The target is the SseB protein N-terminal domain-containing protein from Kibdelosporangium.

Target sequence: MVAAFRRATVYAERHDTAIPMRDYPAGQGLWLPVYSSLAEMARSLGRECAFFSLSGADLLDDLVPCLTRAHGRIIAVMLDPDSAHAMAFPPVRGIVPDDIAVSGGGR

Starting nanobody, numbered sequentially along its chain: DVQLVESGGGVVQPGGSLRLSCVASGYTFNFVLVGWYRQAPGKEREKVAHILSSGFTDYADSAKGRFTISRDESKNTVYLQMNSLRPEDTAAYYCRALPFDSSGFYWGQGTLVTVSS

Predicted structure:
């Protein structure tokens, strides 16, 4: 699952130079919505939007760590939110680099 | 297509300084994230520094306090100022950028930095 995500191209919304993120329930952190296609993004947001794209590996290894340090909060990635096939990639060992990983990514 | 061009590498003595530049050709350098990476012979490529579109900067432990990543939007350029250089900083240095209006990260060709007496 993670390996396939890492090889895939994902799309993310941008607002000018900002990257929209949502608060986790109970204030534990942020989640970053990403999409498997532009069609999925448009369907989920209900509109077209400005975007960027990158591999899942580059997202998890480079962008998420930098955003985590910038915000001072943990960030989970959510693939295709608001769909039946939505998938979470929590910021744990084996998914993100160890230096930003939190303990326990259980359900 | 975005092409990134690094410059400013060279040979310096320990304790010396170099400033690396990365320029994007073909459009305004509007990026999500720009980073400098390096690869020494026989070693894996490693992050040196990142700068986000917000201006937030982030550094590897080996670079903190000695290297500064910055940008000049008027010149479409991202810099890496390297001070107090050490022999272990010897590597090929690469600019890597994730532009907003493009797909994926782009790599530059690299610029060689040699620190030796």
């Amino acid at each position: 699952m993670v390996a396939a995500f890492r090889r895939a191209t994902v799309y993310a919304e941008r607002h000018d130079t900002a990257i929209p993120m949502r608060d986790y329930p109970a204030g534990q952190g942020l989640w970053l919505p990403v999409y498997s296609s532009l069609a999925e993004m448009a369907r989920s947001l209900g509109r077209e939007c400005a975007f960027f794209s990158l591999s899942g590996a580059d997202l998890l290894d480079d962008l998420v760590p930098c955003l985590t340090r910038a915000h001072g909060r943990i960030i989970a990635v959510m693939l295709d939110p608001d769909s039946a096939h939505a998938m979470a990639f929590p910021p744990v060992r084996g998914i993100v680099p160890d230096d930003i990983a939190v303990s326990g990514g259980g359900r | 297509d975005v092409q990134l061009v690094e410059s400013g590498g060279g040979v310096v003595q320990p304790g010396g300084s170099l400033r690396l530049s990365c320029v994007a050709s073909g459009y305004t350098f509007n990026f999500v994230l720009v980073g400098w990476y390096r690869q020494a012979p026989g070693k894996e490529r490693e992050k040196v520094a990142h700068i986000l579109s917000s201006g937030f900067t982030d550094y590897a432990d080996s670079a903190k306090g000695r290297f500064t990543i910055s940008r000049d939007e008027s010149k479409n350029t991202v810099y890496l100022q390297m001070n107090s250089l050490r022999p272990e900083d010897t590597a090929a240095y690469y600019c890597r950028a994730l532009p907003f209006d493009s797909s994926g990260f782009y790599w530059g060709q690299g610029t060689l930095v040699t620190v030796s007496s």

All structures and binding outcomes described here are computed predictions, and none has been measured.

The first mutant, F56L/D58Q, has much lower predicted affinity than the starting design. In the binder's CDR2, Phe56 originally rests against Arg69 and Ala70 on a target helix, while Asp58 forms a salt bridge with that arginine. The mutant cannot be placed reliably on the target, perhaps because it gives up both the ring and the negative charge.

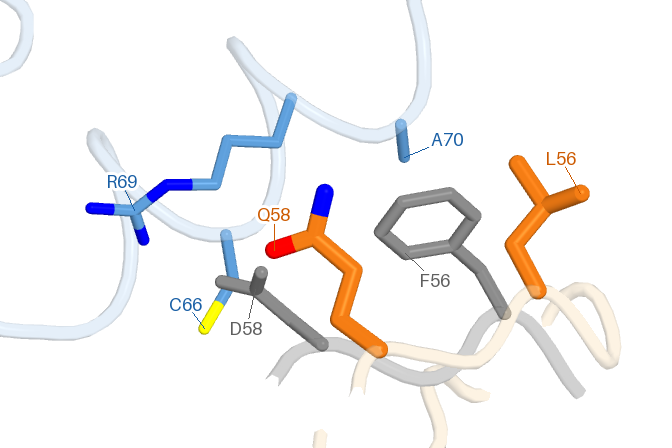
F56L/D58Q beside target Cys66, Arg69 and Ala70, with old side chains gray, new ones orange and target residues blue. Here and below, any dashes link polar atoms that lie close in one sampled model; the text goes by what most predictions agree on, which may be fewer bonds.

V32A/S103G leaves predicted affinity essentially unchanged. Binder Val32 in CDR1 lies against target Phe52 and Leu63, whereas alanine only grazes target Ile19. In CDR3, Gly103 loses serine's hydrogen bond to target Ser53. A new contact between binder Phe100 and target Ile19 may compensate. The starting sequence remains the working design.

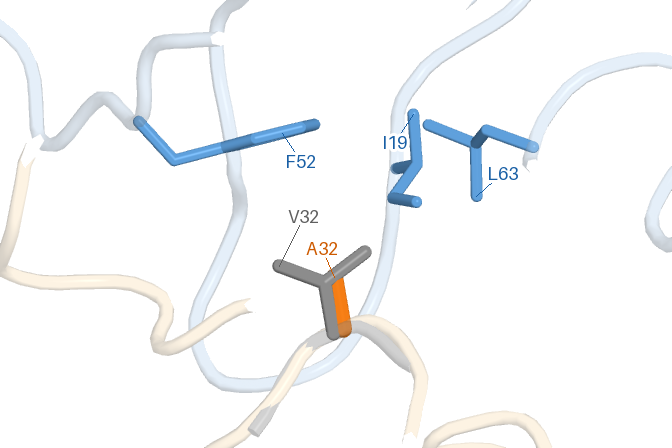
V32A near target Ile19, Phe52 and Leu63.

D58I/F105S is computed to be favorable and becomes the working design. Binder Ile58 exchanges the salt bridge for nonpolar contact with target Cys66 and Arg69. In CDR3, Ser105 hydrogen-bonds to target Asp58, plausibly suiting that carboxylate better than the phenyl ring it replaces. Binder Leu98 also trades contact with target Phe52 for target Asp58, and binder Gly104 loses its backbone hydrogen bond to target Ser53. Neither replacement can be credited alone.

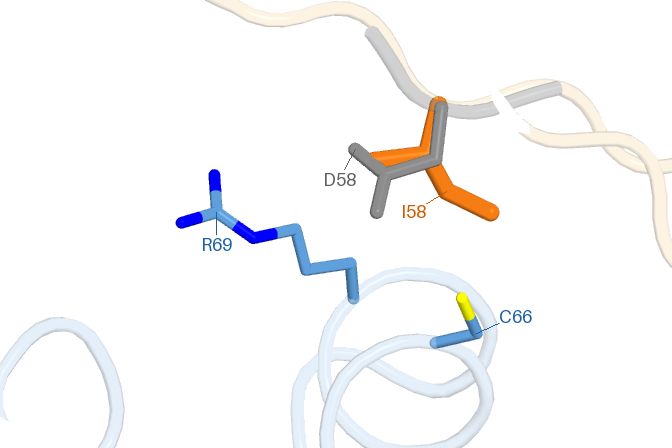
D58I beside target Cys66 and Arg69.

Predicted affinity is much lower for F56Y/F100Y. Both binder rings keep their target neighbors, Arg69 and Ala70 for position 56 and Arg14 and Phe52 for position 100, and they add hydrogen bonds to the backbones of target Arg69 and Thr17, respectively. However, binder Leu52 and Leu98 lose contact with target Leu67 and Asp58. Accommodating the hydroxyls may cost more than their bonds return.

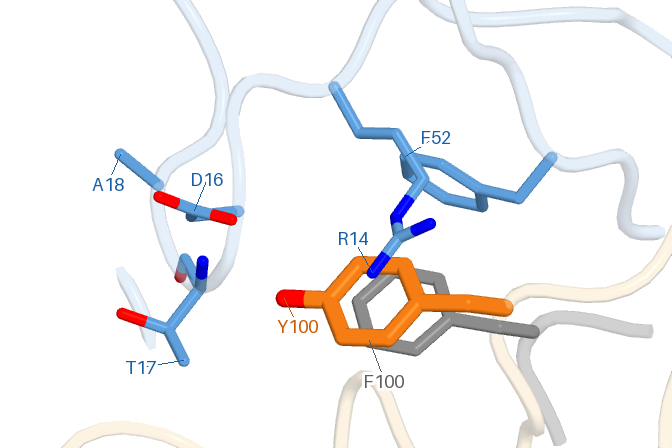
F100Y among target Arg14, Asp16, Thr17, Ala18 and Phe52.

L52S/R96K is computed to be strongly unfavorable. Leu52 in CDR2 covers target Cys66 and Leu67, while serine scarcely reaches the cysteine. In CDR3, Lys96 preserves arginine's salt bridges to target Asp58 and Asp62. Binder His50 and Leu98 lose contacts too, so reduced packing is a likely cause, although a cost from lysine cannot be excluded.

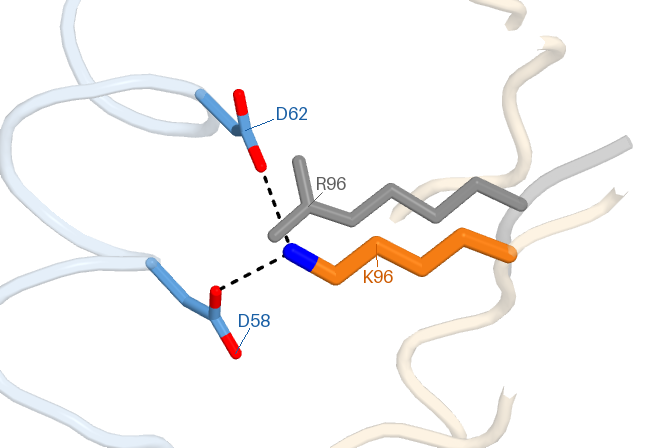
R96K facing target Asp58 and Asp62.

With I58D/S103T, predicted affinity stays about level, and the working design is kept. Binder Asp58 recovers its salt bridge to target Arg69 but gives up target Cys66, while binder Thr103 turns a slight contact with target Ser53 into a hydrogen bond. Position 58 seems able to use either charge pairing or nonpolar contact, unless the threonine masks a difference.

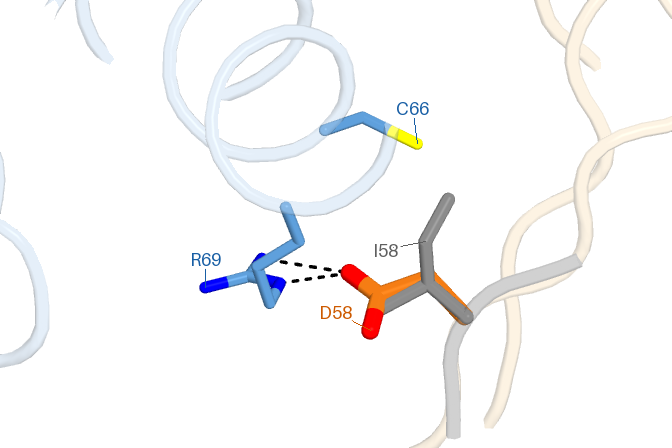
I58D next to target Cys66 and Arg69.

V32I/R96N lowers predicted affinity sharply. Binder Ile32 retains valine's contacts with target Phe52 and Leu63, but the short, neutral Asn96 loses the salt bridges to target Asp58 and Asp62. Depriving these acids of arginine's positive charge is the likelier explanation, though the replacements are not separated.

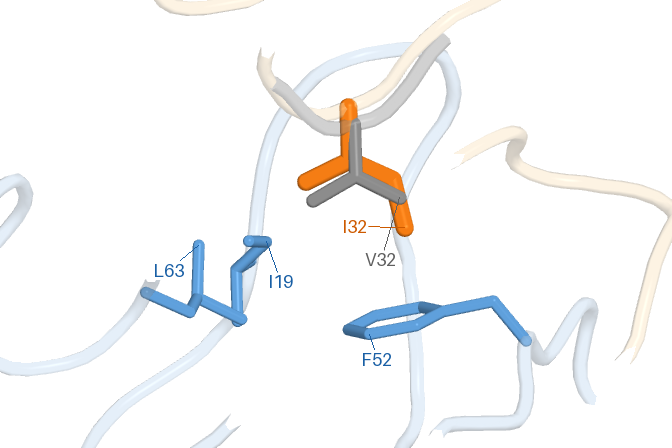
V32I near target Ile19, Phe52 and Leu63.

For V32F/S103T, predicted affinity is far lower, and the modelled placement is unreliable. Threonine at binder position 103 appeared earlier in a neutral mutant, so suspicion falls on Phe32. Its ring may be too large for the space valine occupies against target Phe52 and Leu63.

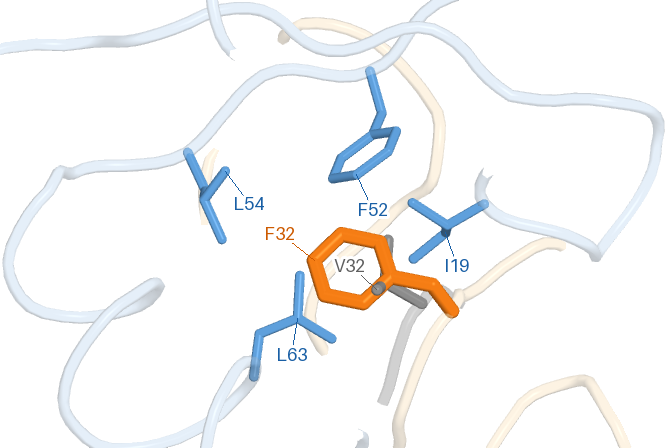
V32F with target Ile19, Phe52, Leu54 and Leu63.

The V32S/S54L mutant is computed to be very unfavorable. Binder Ser32 only skims the hydrophobic target residues Ile19, Phe52 and Leu63, while Leu54 in CDR2 builds a faint contact into fuller packing with target Thr17 and Ala18. Since alanine was tolerated at binder position 32, small size alone is an unlikely cause. Serine's polarity or the added leucine could be responsible.

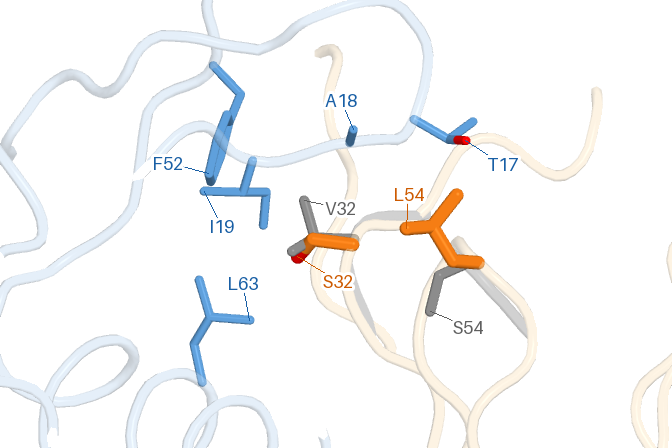
V32S/S54L beside target Thr17, Ala18, Ile19, Phe52 and Leu63.

L52T/F100S gives much lower predicted affinity, with no dependable model of the complex. In the working design, binder Leu52 meets target Cys66 and Leu67, and binder Phe100 lies against target Arg14 and Phe52. Smaller polar side chains probably leave both patches poorly covered.

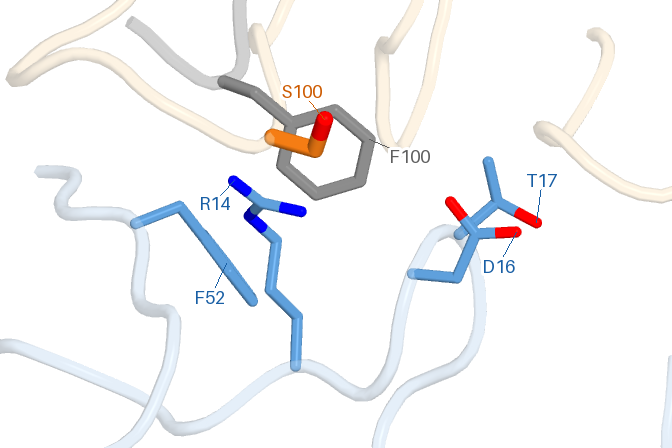
F100S near target Arg14, Asp16, Thr17 and Phe52.

Predicted affinity is far lower with V32N/L33T. The original CDR1 pair spans target Phe52 and Leu63 through Val32, and target Asp62 and Cys66 through Leu33. The mutant's position on the target is uncertain, but more polar side chains plausibly suit this largely nonpolar surface less well.

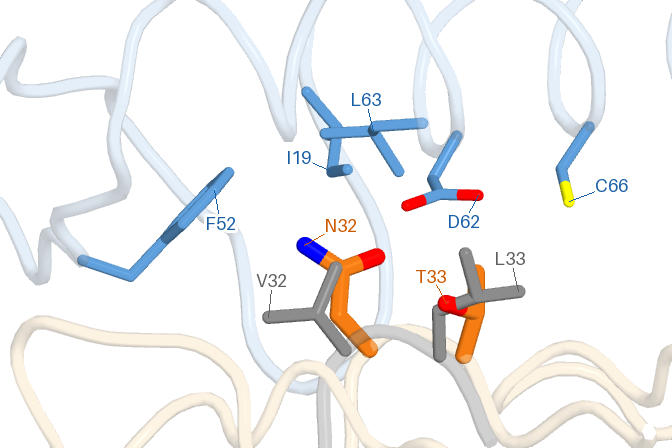
V32N/L33T with target Ile19, Phe52, Asp62, Leu63 and Cys66.

F100W has higher predicted affinity and is carried into the working design. Binder Trp100 keeps phenylalanine's contacts with target Arg14 and Phe52 and, in this model, extends to target Thr17 and Ile19. As the only replacement, it accounts for the gain. The broader indole probably fills the space between the target's loop and strand more completely, while offering the arginine an electron-rich surface.

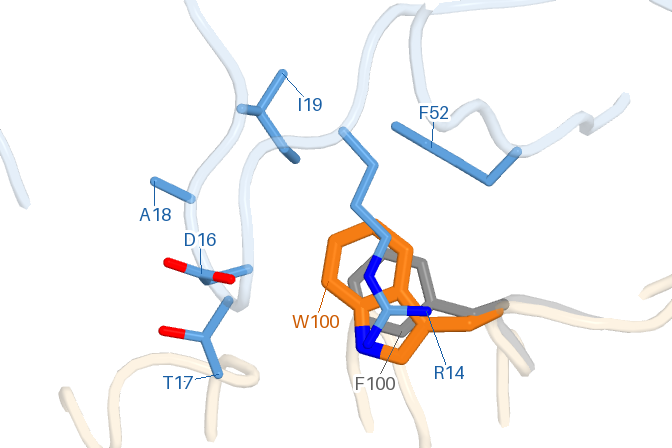
F100W among target Arg14, Asp16, Thr17, Ala18, Ile19 and Phe52.

L52M/I58S is computed to be markedly unfavorable. Binder Met52 still reaches target Cys66 and Leu67, but Ser58 reduces isoleucine's contact with target Cys66 and Arg69 to a light brush with the arginine. Serine offers neither isoleucine's nonpolar bulk nor aspartate's charge, which may explain the loss. Methionine's flexibility could contribute as well.

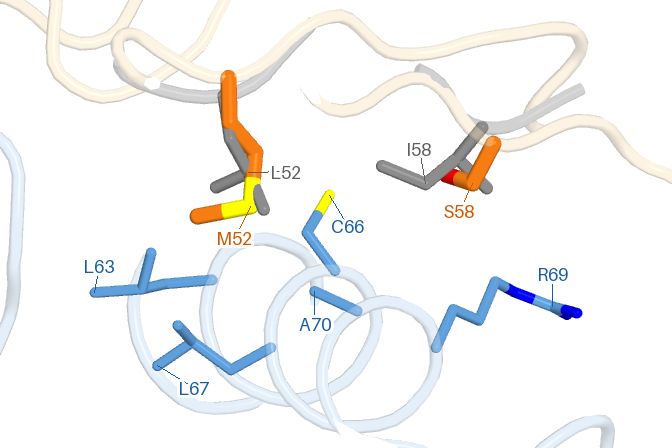
L52M/I58S along target Leu63, Cys66, Leu67, Arg69 and Ala70.

H50Y makes predicted affinity much lower. Tyrosine touches target Cys66 just as this CDR2 histidine does, while binder Leu52 loses target Leu67 and binder Asn30 gains a hydrogen bond to target Arg14. The larger ring may disturb its neighbors, but the contacts do not fully explain so large a drop.

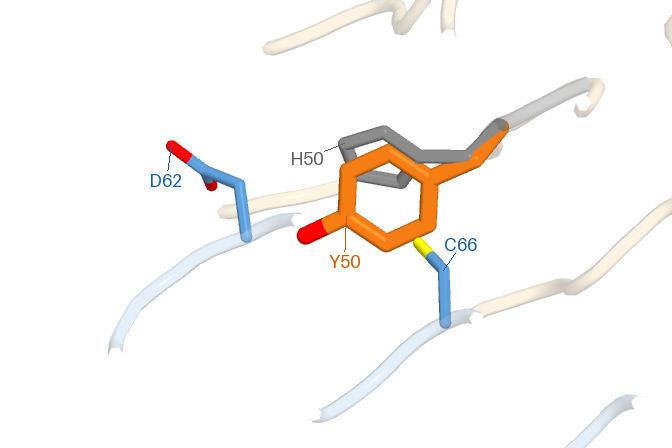
H50Y beside target Asp62 and Cys66.

L33D/L98V is computed to be highly unfavorable and yields no trustworthy binding geometry. Binder Leu33 normally sits against target Asp62 and Cys66, so an aspartate there would be expected to meet charge repulsion. Shortening binder Leu98 may also withdraw it from target Asp58.

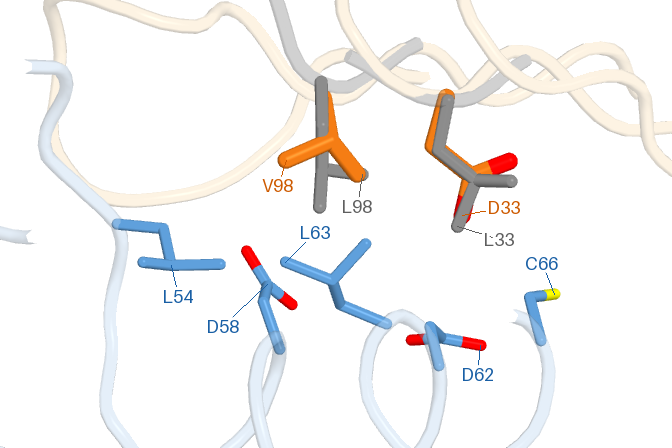
L33D/L98V laid onto the working design's pose, with target Leu54, Asp58, Asp62, Leu63 and Cys66.

With L52Y/S102N, predicted affinity is much lower and the complex cannot be modelled with confidence. Binder Ser102 has only a marginal contact with target Ser53, whereas binder Leu52 fits against target Cys66 and Leu67. Tyrosine crowding that helix is a reasonable but unproven explanation.

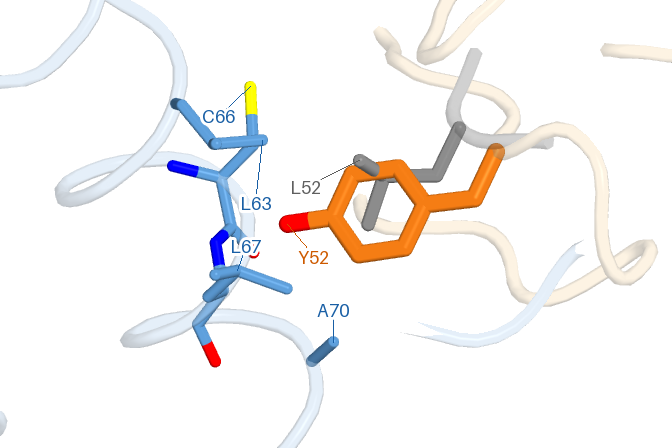
L52Y near target Leu63, Cys66, Leu67 and Ala70.

Predicted affinity is higher for S53A/S103P, which becomes the working design. Binder Ala53 replaces a hydrogen bond to the backbone of target Thr17 with packing against that residue. Binder Pro103 settles against the target's strand residues Thr9 and Ser53, where serine made only glancing contact with the target. Proline may also stiffen CDR3 in a useful shape, though either replacement could supply the gain.

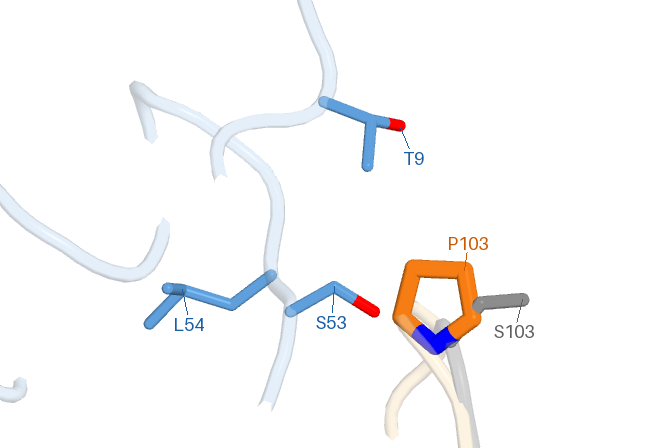
S103P beside target Thr9, Ser53 and Leu54.

A53T/F56V is computed to be strongly unfavorable. Binder Thr53 stays against target Thr17, but Val56 keeps only target Ala70 and loses Arg69. Binder Leu52 and Pro103 also part from target Leu67 and Thr9, and gains at binder Leu33 and Trp100 apparently fail to compensate. As in the first mutant, the missing ring at position 56 may matter.

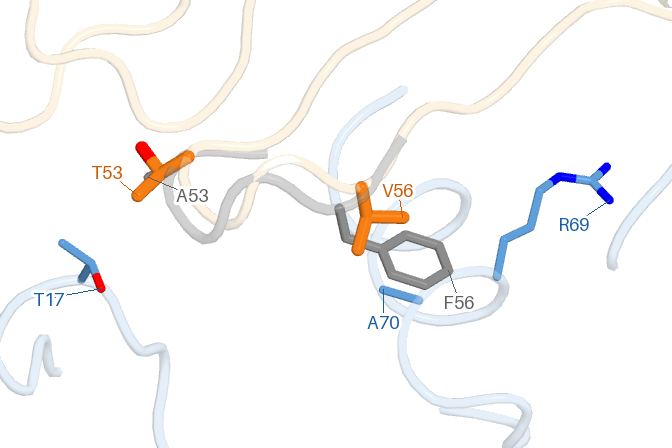
A53T/F56V with target Thr17, Arg69 and Ala70.

L33F/R96Y has far lower predicted affinity. Binder Phe33 adds target Leu63 to leucine's contacts, and binder Tyr96 makes hydrogen bonds to target Asp58 and Asp62 in place of salt bridges. Among other shifts, binder Val32 loses target Leu63 and binder Phe56 loses target Arg69. Both the lost charge and the added bulk are plausible causes.

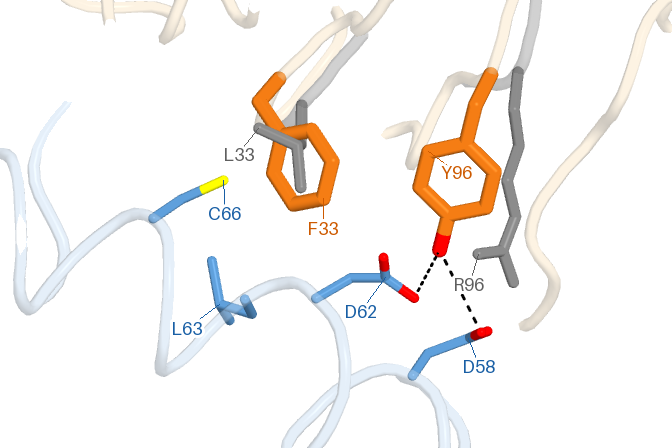
L33F/R96Y facing target Asp58, Asp62, Leu63 and Cys66.

The best design overall carries S53A/D58I/F100W/S103P/F105S. Its predicted affinity is much higher than that of the starting nanobody, and its interface is modelled with confidence.

Final sequence: DVQLVESGGGVVQPGGSLRLSCVASGYTFNFVLVGWYRQAPGKEREKVAHILASGFTIYADSAKGRFTISRDESKNTVYLQMNSLRPEDTAAYYCRALPWDSPGSYWGQGTLVTVSS

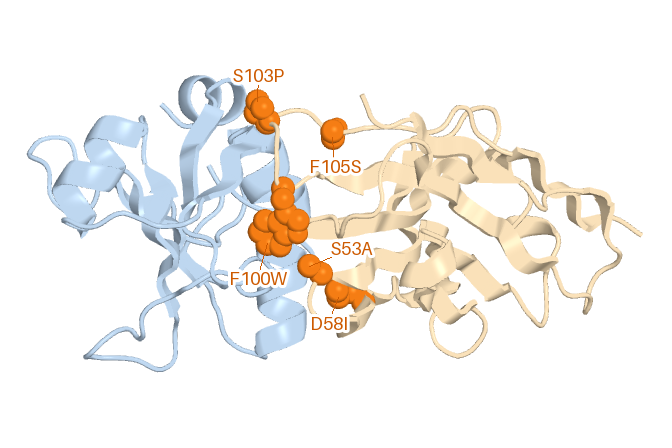
The final complex, with the target pale blue, the binder pale orange and side chains that differ from the start as orange spheres.

The predictions favor a binder that combines closely fitted nonpolar contact with positive charge at the target's acidic patch. Binder Arg96 pairs with target Asp58 and Asp62, and framework Tyr37 and Lys47 also engage the latter. Along the target's helical surface from Asp62 to Ala70, the preferred binder residues are Leu33, His50, Leu52 and Phe56, with isoleucine or apparently aspartate at 58. Binder position 32 suits a small nonpolar side chain near target Phe52 and Leu63.

Tryptophan at binder position 100, against target Arg14, Thr17 and Phe52, is the one gain traced to a single replacement. Ala53 with Pro103, and Ile58 with Ser105, are favored as pairs.

The predictions argue against tyrosine at binder position 50. Less directly, because the evidence comes from paired replacements, they discourage removing the charge at 96, putting polar or aromatic residues at 32 or 33, replacing Leu52, and removing or hydroxylating the rings at 56 and 100. An added hydrogen bond is not in itself a sign of higher predicted affinity, especially when nonpolar contact is lost elsewhere.